User: The target is a type II toxin-antitoxin system RelE/ParE family toxin from a Planctomycetota bacterium.

Target sequence: MSRVVLSEAARFDRREITAYTVERFGLAQARRLRDRFEATLNSLAESPLIGRTNEELDPPGRSFRYFVVMKSFIIVYEPTDAGIRVARLLHGARNLAAELDRDAGDED

Starting nanobody, numbered sequentially along the chain: QVQLQESGGGLVQAGGSLRLSCTASGRTLWLFAMGWFRQAPGKDREFVAAIRWFSGVTDNAGSVKGRFTISRDNAKNTVYLQMNSLKPEDTAVYYCAASSSYPLRSVSNADYWGQGTQVTVSS

Computed backbone of the complex, before any changes:
């Protein structure tokens, strides 16, 4: 069974996104976003190479994959033997997210 | 890979106000929090205030609560520290700091530092 492991930073990111969504849009929307992230993370764990690589975005010495969720969130992760390890869940990069969406499906 | 540049320090009379700015450049996509620490002569660097990059949630040290306000302008990659009701004991070098992965509450959580700006509060 494929596994999703969240880094400590990704766990903080998830809490931040949830708290923001509850405050701005209410509990029902926050639950929908949570379910969408969970489903997406599970799908990535089953097919770890779907996310796009981008050397220009990577921190020094690391190689990550980037996958856009709902046009404005980016899941940053690396494949593992058992699935994926999530490094970050980023928000606020709409132009970057749109560019990554247009290129999705051309990689591996 | 993040550079921090402070501005706005100086000399101010007790009871006065001062606004510090810190601009981040470089690989700022990965930032989690930005904030301020200060170091008075002969003392350890201490936490002042921080703001979460995405949510805007703020955290203030008890000694400055009610007097200092941290805010941000994400379009400019800039955070501000508004310091009101200044006291001589607020005299210190103020350092901008940023973290890439953790809440910014202690020196050990900071991944990036500015060079510091002097704030001097006279009686």
């Amino acid at each position: 069974m494929s596994r999703v492991v969240l880094s400590e930073a990704a766990r903080f990111d998830r809490r931040e996104i949830t708290a923001y969504t509850v405050e701005r849009f209410g509990l029902a929307q926050a639950r929908r976003l949570r379910d969408r992230f969970e489903a997406t993370l599970n799908s990535l764990a089953e097919s770890p190479l779907i996310g796009r690589t981008n050397e220009e975005l990577d921190p020094p010495g690391r190689s990550f994959r980037y996958f856009v969720v709902m046009k404005s969130f980016i899941i940053v992760y690396e494949p593992t033997d058992a699935g994926i390890r999530v490094a970050r869940l980023l928000h606020g990069a709409r132009n970057l997210a749109a560019e990554l969406d247009r290129d999705a499906g051309d990689e591996d | 890979q993040v550079q921090l540049q402070e501005s706005g320090g100086g000399l101010v009379q007790a009871g006065g106000s001062l606004r510090l700015s810190c601009t981040a450049s470089g690989r700022t996509l990965w930032l989690f929090a930005m904030g301020w620490f200060r170091q008075a002569p002969g003392k350890d660097r201490e936490f002042v205030a921080a703001i979460r990059w995405f949510s805007g949630v703020t955290d203030n040290a008890g000694s400055v609560k009610g007097r200092f306000t941290i805010s941000r302008d994400n379009a400019k990659n800039t955070v501000y520290l508004q310091m009101n009701s200044l006291k001589p004991e607020d005299t210190a070098v103020y350092y901008c700091a940023a973290s890439s992965s953790y809440p910014l509450r202690s020196v050990s959580n900071a991944d990036y530092w500015g060079q510091g700006t002097q704030v001097t509060v006279s009686s």

Expert: Every structure here, and every gain, loss or tie, is a computed estimate rather than a measurement.

User: Would S100Q, in CDR3, make the binder better?

Expert: Probably not; it looks unchanged. The binder's Ser100 hydrogen-bonds to the target's Arg88 through its backbone, and glutamine does the same. That bond needs no particular side chain, which may explain the tie. The parent sequence keeps serine.

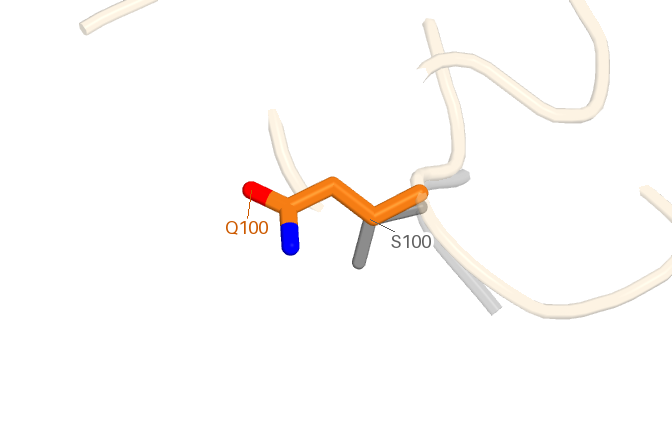
S100Q in close-up, with the old side chain gray and the new one orange; target residues, blue in these views, are too distant to appear here. Here and below, any dashes link polar atoms that lie close in one sampled model; some don't hold up in repeat predictions, and the text doesn't count them.

User: Compare the R52H variant with the parent sequence: which binds the target more tightly?

Expert: The parent is predicted to. Its Arg52, in CDR2, lies against the target's Glu16 and forms a salt bridge with it. The variant cannot be placed reliably on the target. Histidine is shorter and mostly uncharged, so it probably cannot sustain that pairing.

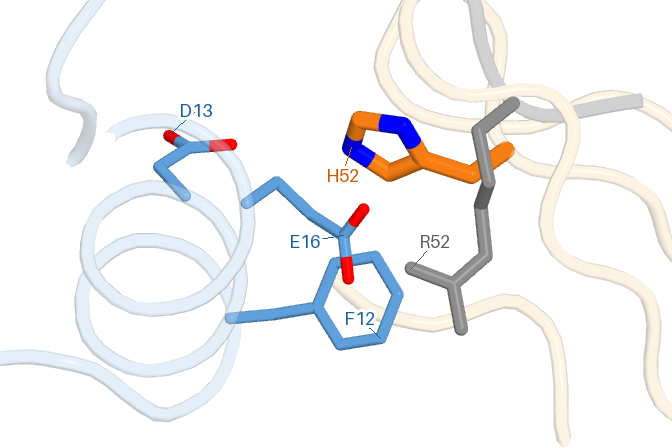
R52H beside the target's Phe12, Asp13 and Glu16.

User: Should I expect S101G to boost binding?

Expert: Yes, a large boost is predicted. Ser101 in CDR3 only grazes the target's Ala9 and Phe12, and glycine grazes these and Arg88. Such faint contacts don't explain the gain, though glycine may let the loop adopt a shape that is awkward for serine. S101G joins the parent sequence.

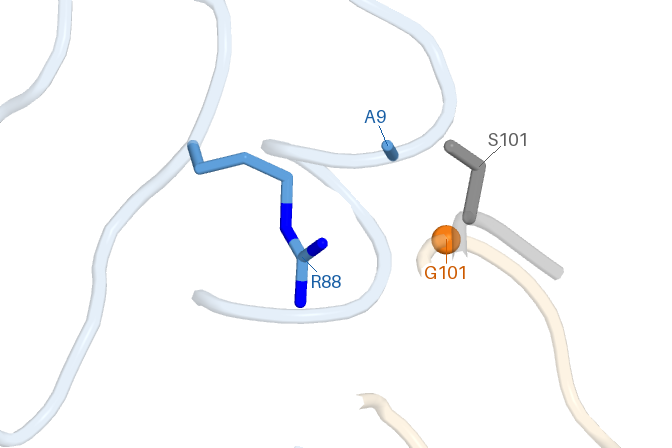
S101G near the target's Ala9 and Arg88.

User: How does W30P alter the way the binder recognises the target?

Expert: Predicted recognition worsens sharply. Trp30 in CDR1 nestles among the target's Pro59, Phe64, Tyr66, Val76 and Arg88. Its side chain hydrogen-bonds to the backbone of Leu57, and its own backbone bonds to Arg88. With proline, no dependable binding arrangement emerges, plausibly because the large ring and its hydrogen-bond donor are gone and the loop is constrained.

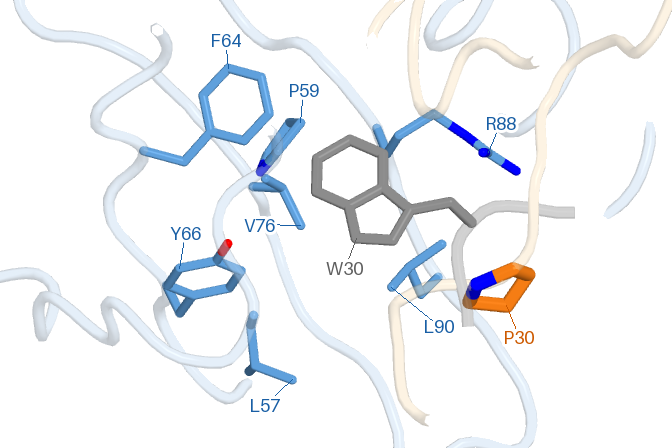
W30P among the target's Leu57, Pro59, Phe64, Tyr66, Val76, Arg88 and Leu90.

User: Would F32M make the binder better?

Expert: Probably not; it looks equivalent. Phe32 in CDR1 rests against the target's Phe12 and Glu16, whereas methionine meets Ala9 and Phe12. The binder's Arg52 also shifts its packing from Glu16 to Phe12. A flexible nonpolar chain seems an adequate substitute, but the parent keeps phenylalanine.

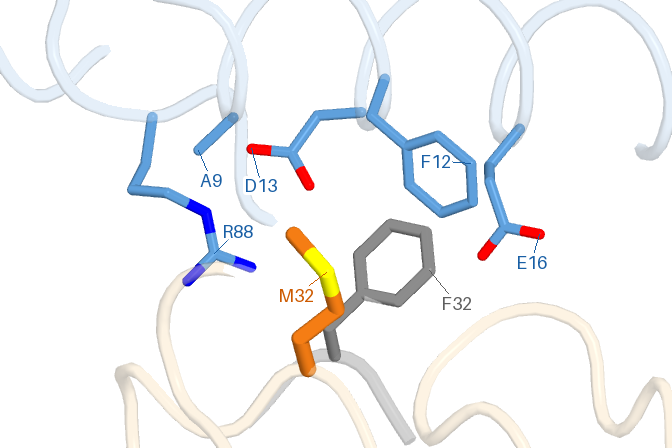
F32M with the target's Ala9, Phe12, Asp13, Glu16 and Arg88.

User: Which binds more tightly, the F32Y variant or the parent sequence?

Expert: The parent, according to the predictions. Tyrosine keeps the contact with the target's Phe12 and loses the one with Glu16. Methionine loses that too without a penalty, so the likelier problem is accommodating the added hydroxyl.

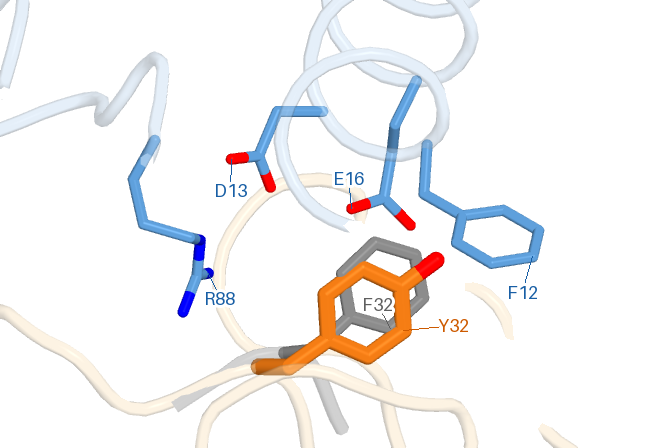
F32Y with the target's Phe12, Asp13, Glu16 and Arg88.

User: Should I expect L29S to boost binding?

Expert: No, expect a steep decline. Leu29 in CDR1 sits against a hydrophobic patch formed by the target's Leu57, Leu90 and Leu96. The serine variant has no convincing modelled position on the target. A small polar side chain presumably leaves those leucines poorly covered.

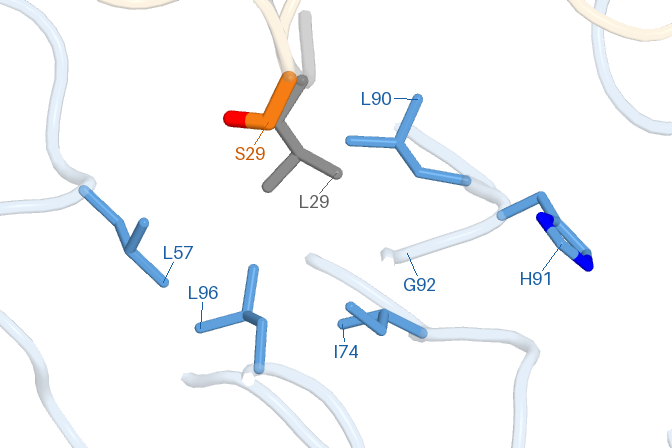
L29S, laid onto the parent's pose, near the target's Leu57, Ile74, Leu90 and Leu96.

User: How does F54L alter recognition of the target?

Expert: Recognition is predicted to improve. Phe54 in CDR2 touches the target's Ile17, Tyr20, Phe73 and His91, and leucine retains all but Phe73. Meanwhile, the binder's Trp30 gains contact with Leu90, and its Leu29 loses contact with Leu57. The smaller hydrophobic side chain may let the binder settle more comfortably. F54L is carried forward.

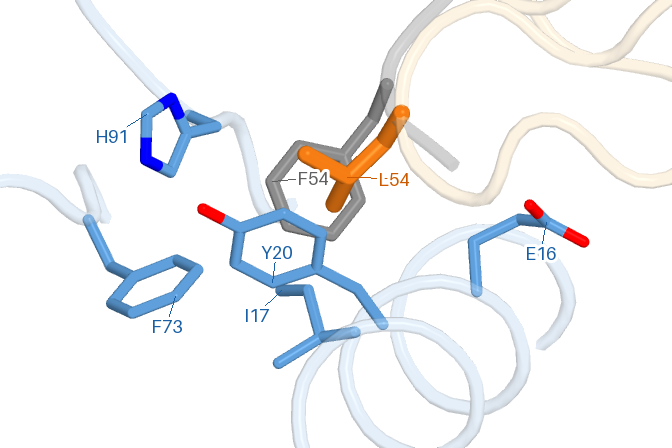
F54L among the target's Glu16, Ile17, Tyr20, Phe73 and His91.

User: Would S100Q make this updated parent better?

Expert: Probably not; it looks worse. Serine and glutamine both make the backbone hydrogen bond to the target's Arg88, so the contacts don't account for the drop. The same mutation is neutral before Gly101 and Leu54 arrive, which suggests its effect depends on the surrounding sequence.

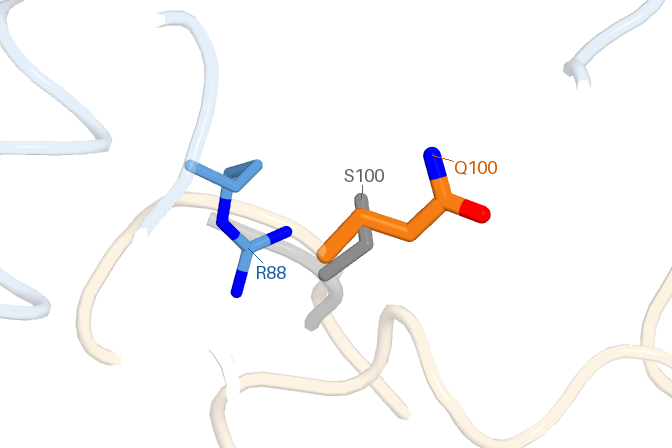
S100Q next to the target's Arg88.

User: Compare the L29I variant with the parent sequence: which binds more tightly?

Expert: The L29I variant is predicted to. Leucine contacts the target's Leu90 and Leu96, while isoleucine leans against Gly92 instead. That exchange doesn't obviously explain the gain, but isoleucine stays hydrophobic, unlike serine, and its branching may suit this surface. The parent sequence takes on L29I.

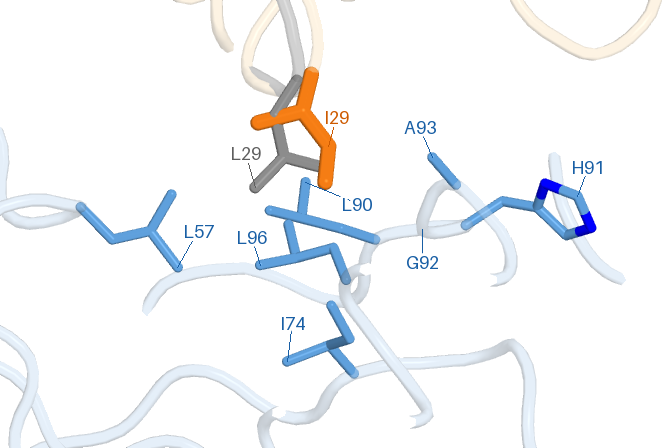
L29I near the target's Leu57, Leu90, Gly92 and Leu96.

User: Should I expect R27K/L31I, both in CDR1, to boost binding?

Expert: Yes, a boost is likely. Lys27 hydrogen-bonds to the backbone of the target's Glu56 and Asp58, as arginine does, and keeps a positive charge beside this acidic loop. Ile31, like leucine, only brushes Arg88. The binder's Ile29 also gains contact with the target's Leu96. Neither mutation can be credited alone, and both are kept.

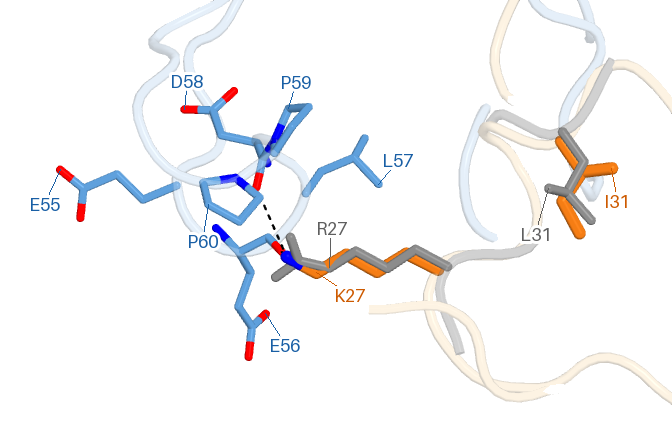
R27K/L31I with the target's loop from Glu55 to Pro60.

User: How does W30Y alter the way the binder recognises the target?

Expert: Predicted recognition worsens. Tyrosine preserves the hydrogen bonds to the target's Leu57 and Arg88, adds one to Tyr66, and still touches Pro59, Arg88 and Leu90. However, it loses tryptophan's packing against Leu57, Phe64, Tyr66 and Val76. The binder's Lys27 also trades its bond to Glu56 for contact with Leu57. The new hydrogen bond apparently cannot compensate for a less completely filled pocket.

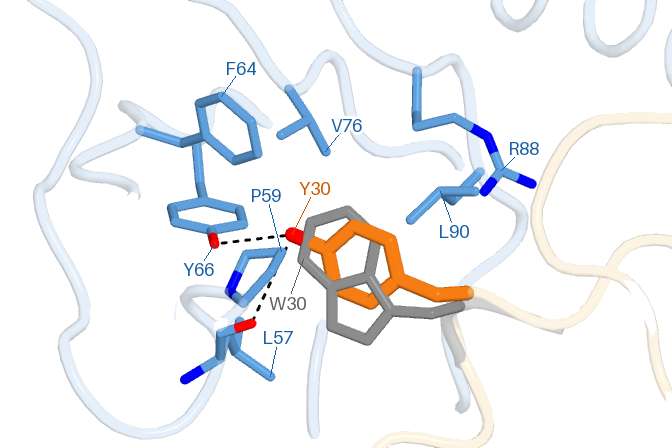
W30Y among the target's Leu57, Pro59, Phe64, Tyr66, Val76, Arg88 and Leu90.

User: Would W30F make the binder better?

Expert: Probably not; it looks far worse. Phenylalanine retains only the packing against the target's Leu57 and Leu90 and the backbone bond to Arg88. It has no side-chain donor for Leu57's backbone, and the binder's Ile29 loses Leu96 as well. Set beside tyrosine, this suggests that both ring size and hydrogen bonding matter.

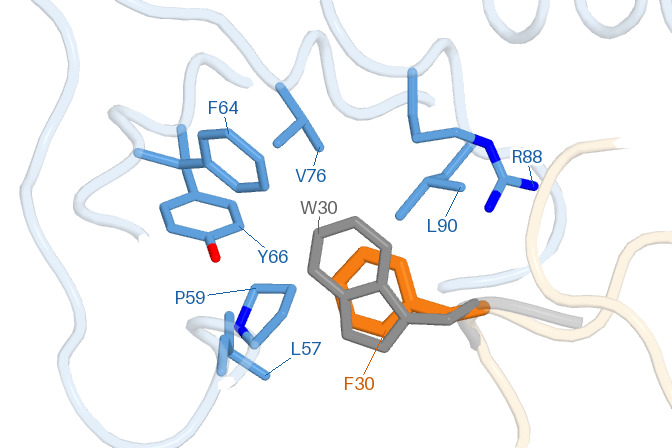
W30F among the target's Leu57, Pro59, Phe64, Tyr66, Val76, Arg88 and Leu90.

User: Between the Y102F variant and the parent sequence, which binds more tightly?

Expert: Neither; they look equivalent in the predictions. Tyr102 in CDR3 lies along the target's Glu8 and Phe12, and phenylalanine keeps both while also reaching Ala9. The ring seems to do the work, with the hydroxyl dispensable. Tyrosine stays.

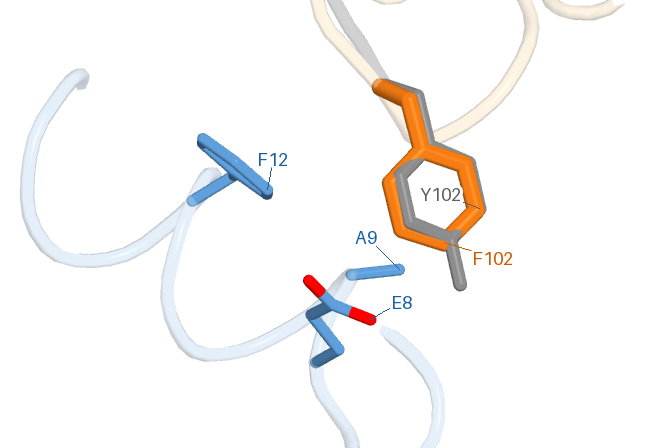
Y102F beside the target's Glu8, Ala9 and Phe12.

User: Should I expect P103L to boost binding?

Expert: No, expect a large decline. Pro103 in CDR3 presses against the target's Phe12, but leucine finds no lasting contact, and the binder shifts. Its Phe32 gains Arg88 and Leu90, and its Tyr102 bonds to Asp13, while its Ile29 loses Gly92 and its Trp30 loses packing with Leu57 and Val76. Proline's rigidity may hold CDR3 in a shape that seats the whole interface.

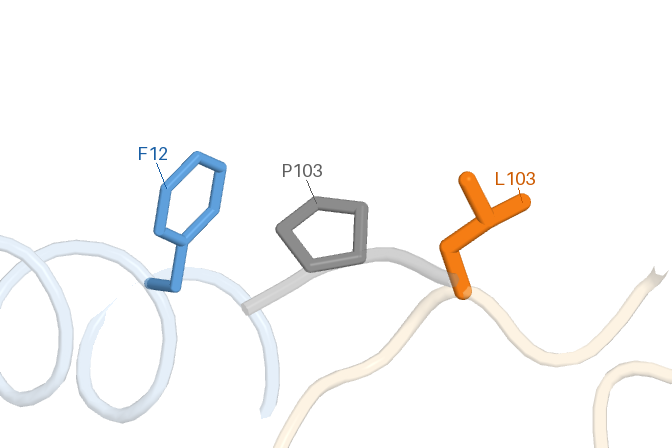
P103L next to the target's Phe12.

User: How does S100N alter recognition of the target?

Expert: Predicted recognition is essentially unchanged. In the current parent, Ser100 makes only glancing contact with the target's Arg88, while asparagine hydrogen-bonds to it. The bond may merely replace ones made with water, so it brings no evident gain, and serine remains.

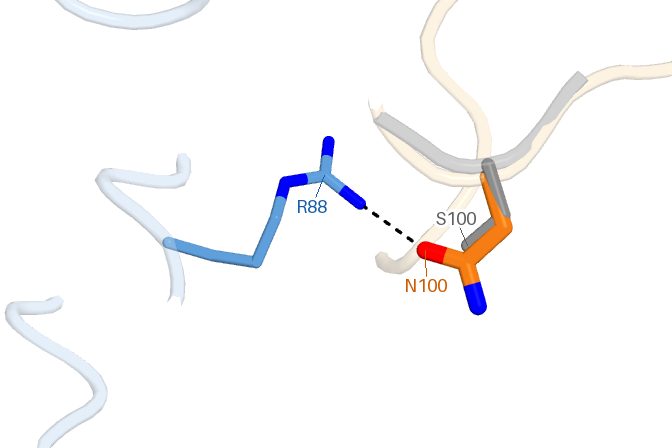
S100N beside the target's Arg88.

User: Would S100T make the binder better?

Expert: Probably not; it looks about the same. Threonine turns serine's faint contact with the target's Arg88 into a backbone hydrogen bond. As with asparagine, bonding from this position appears to add little, and the parent is unchanged.

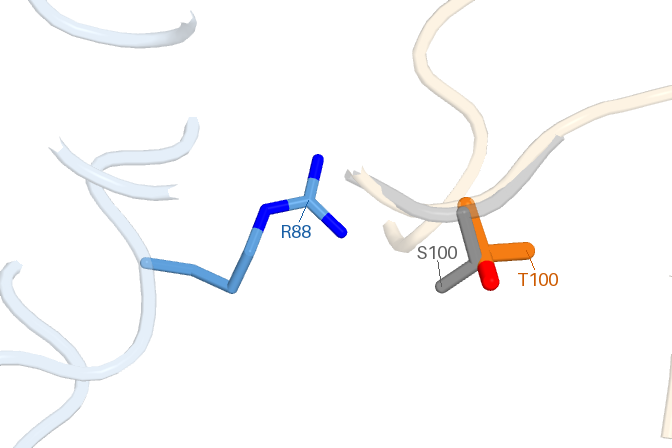
S100T beside the target's Arg88.

User: Compare the K27R/W30L variant with the parent sequence: which binds more tightly?

Expert: The parent, by a wide predicted margin. Its Lys27 bonds to the backbone of the target's Glu56 and Asp58, and its Trp30 fills the neighbouring pocket, whereas the variant yields no trustworthy model of the complex. The mutations are not separated here. Still, arginine makes those same bonds in earlier designs and every other replacement of Trp30 fares worse, so W30L is the likelier cause.

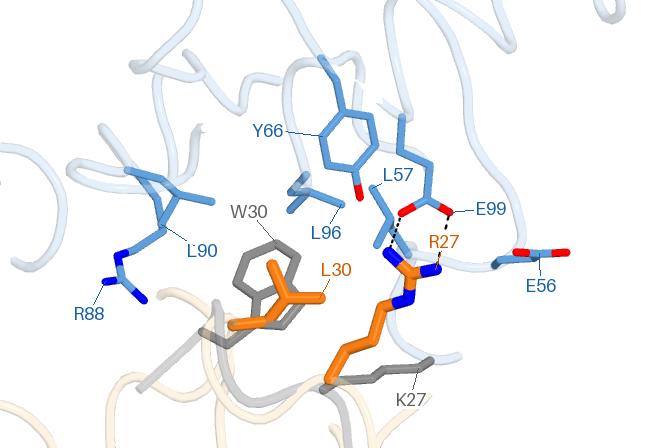
K27R/W30L near the target's Glu56, Leu57, Tyr66, Arg88, Leu90 and Leu96.

User: Which design comes out best overall?

Expert: The one carrying R27K/L29I/L31I/F54L/S101G. It is predicted to bind far better than the starting nanobody, with a confidently modelled interface.

Its sequence is: QVQLQESGGGLVQAGGSLRLSCTASGKTIWIFAMGWFRQAPGKDREFVAAIRWLSGVTDNAGSVKGRFTISRDNAKNTVYLQMNSLKPEDTAVYYCAASSGYPLRSVSNADYWGQGTQVTVSS

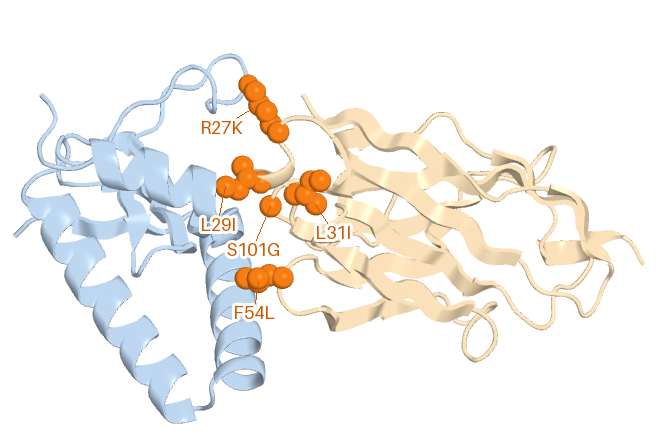
The whole final complex, with the target pale blue, the binder pale orange and the side chains that differ from the start as orange spheres.

User: What does this target want from a binder?

Expert: The predictions favor tryptophan at binder position 30, filling the pocket lined by the target's Leu57, Pro59, Phe64, Tyr66, Val76, Arg88 and Leu90 while donating a hydrogen bond to Leu57's backbone. Beside it, they favor a hydrophobic residue at 29, best isoleucine, against Leu90, Gly92 and Leu96. Lysine or arginine at 27 bonds to the backbone of the target's acidic loop.

Along the target's helical face, they favor the binder's Arg52 paired with Glu16, and leucine over phenylalanine at 54 against Ile17, Tyr20 and His91. The target's Phe12 is well served by phenylalanine or methionine at 32, either tyrosine or phenylalanine at 102, and proline at 103. Glycine at 101 brings a large predicted gain, perhaps through loop shape.

The predictions argue against smaller residues at 30, serine at 29, tyrosine at 32, histidine at 52 and leucine at 103. Position 100 accepts small polar residues with no predicted benefit from bonding to the target's Arg88, and glutamine there can be a liability.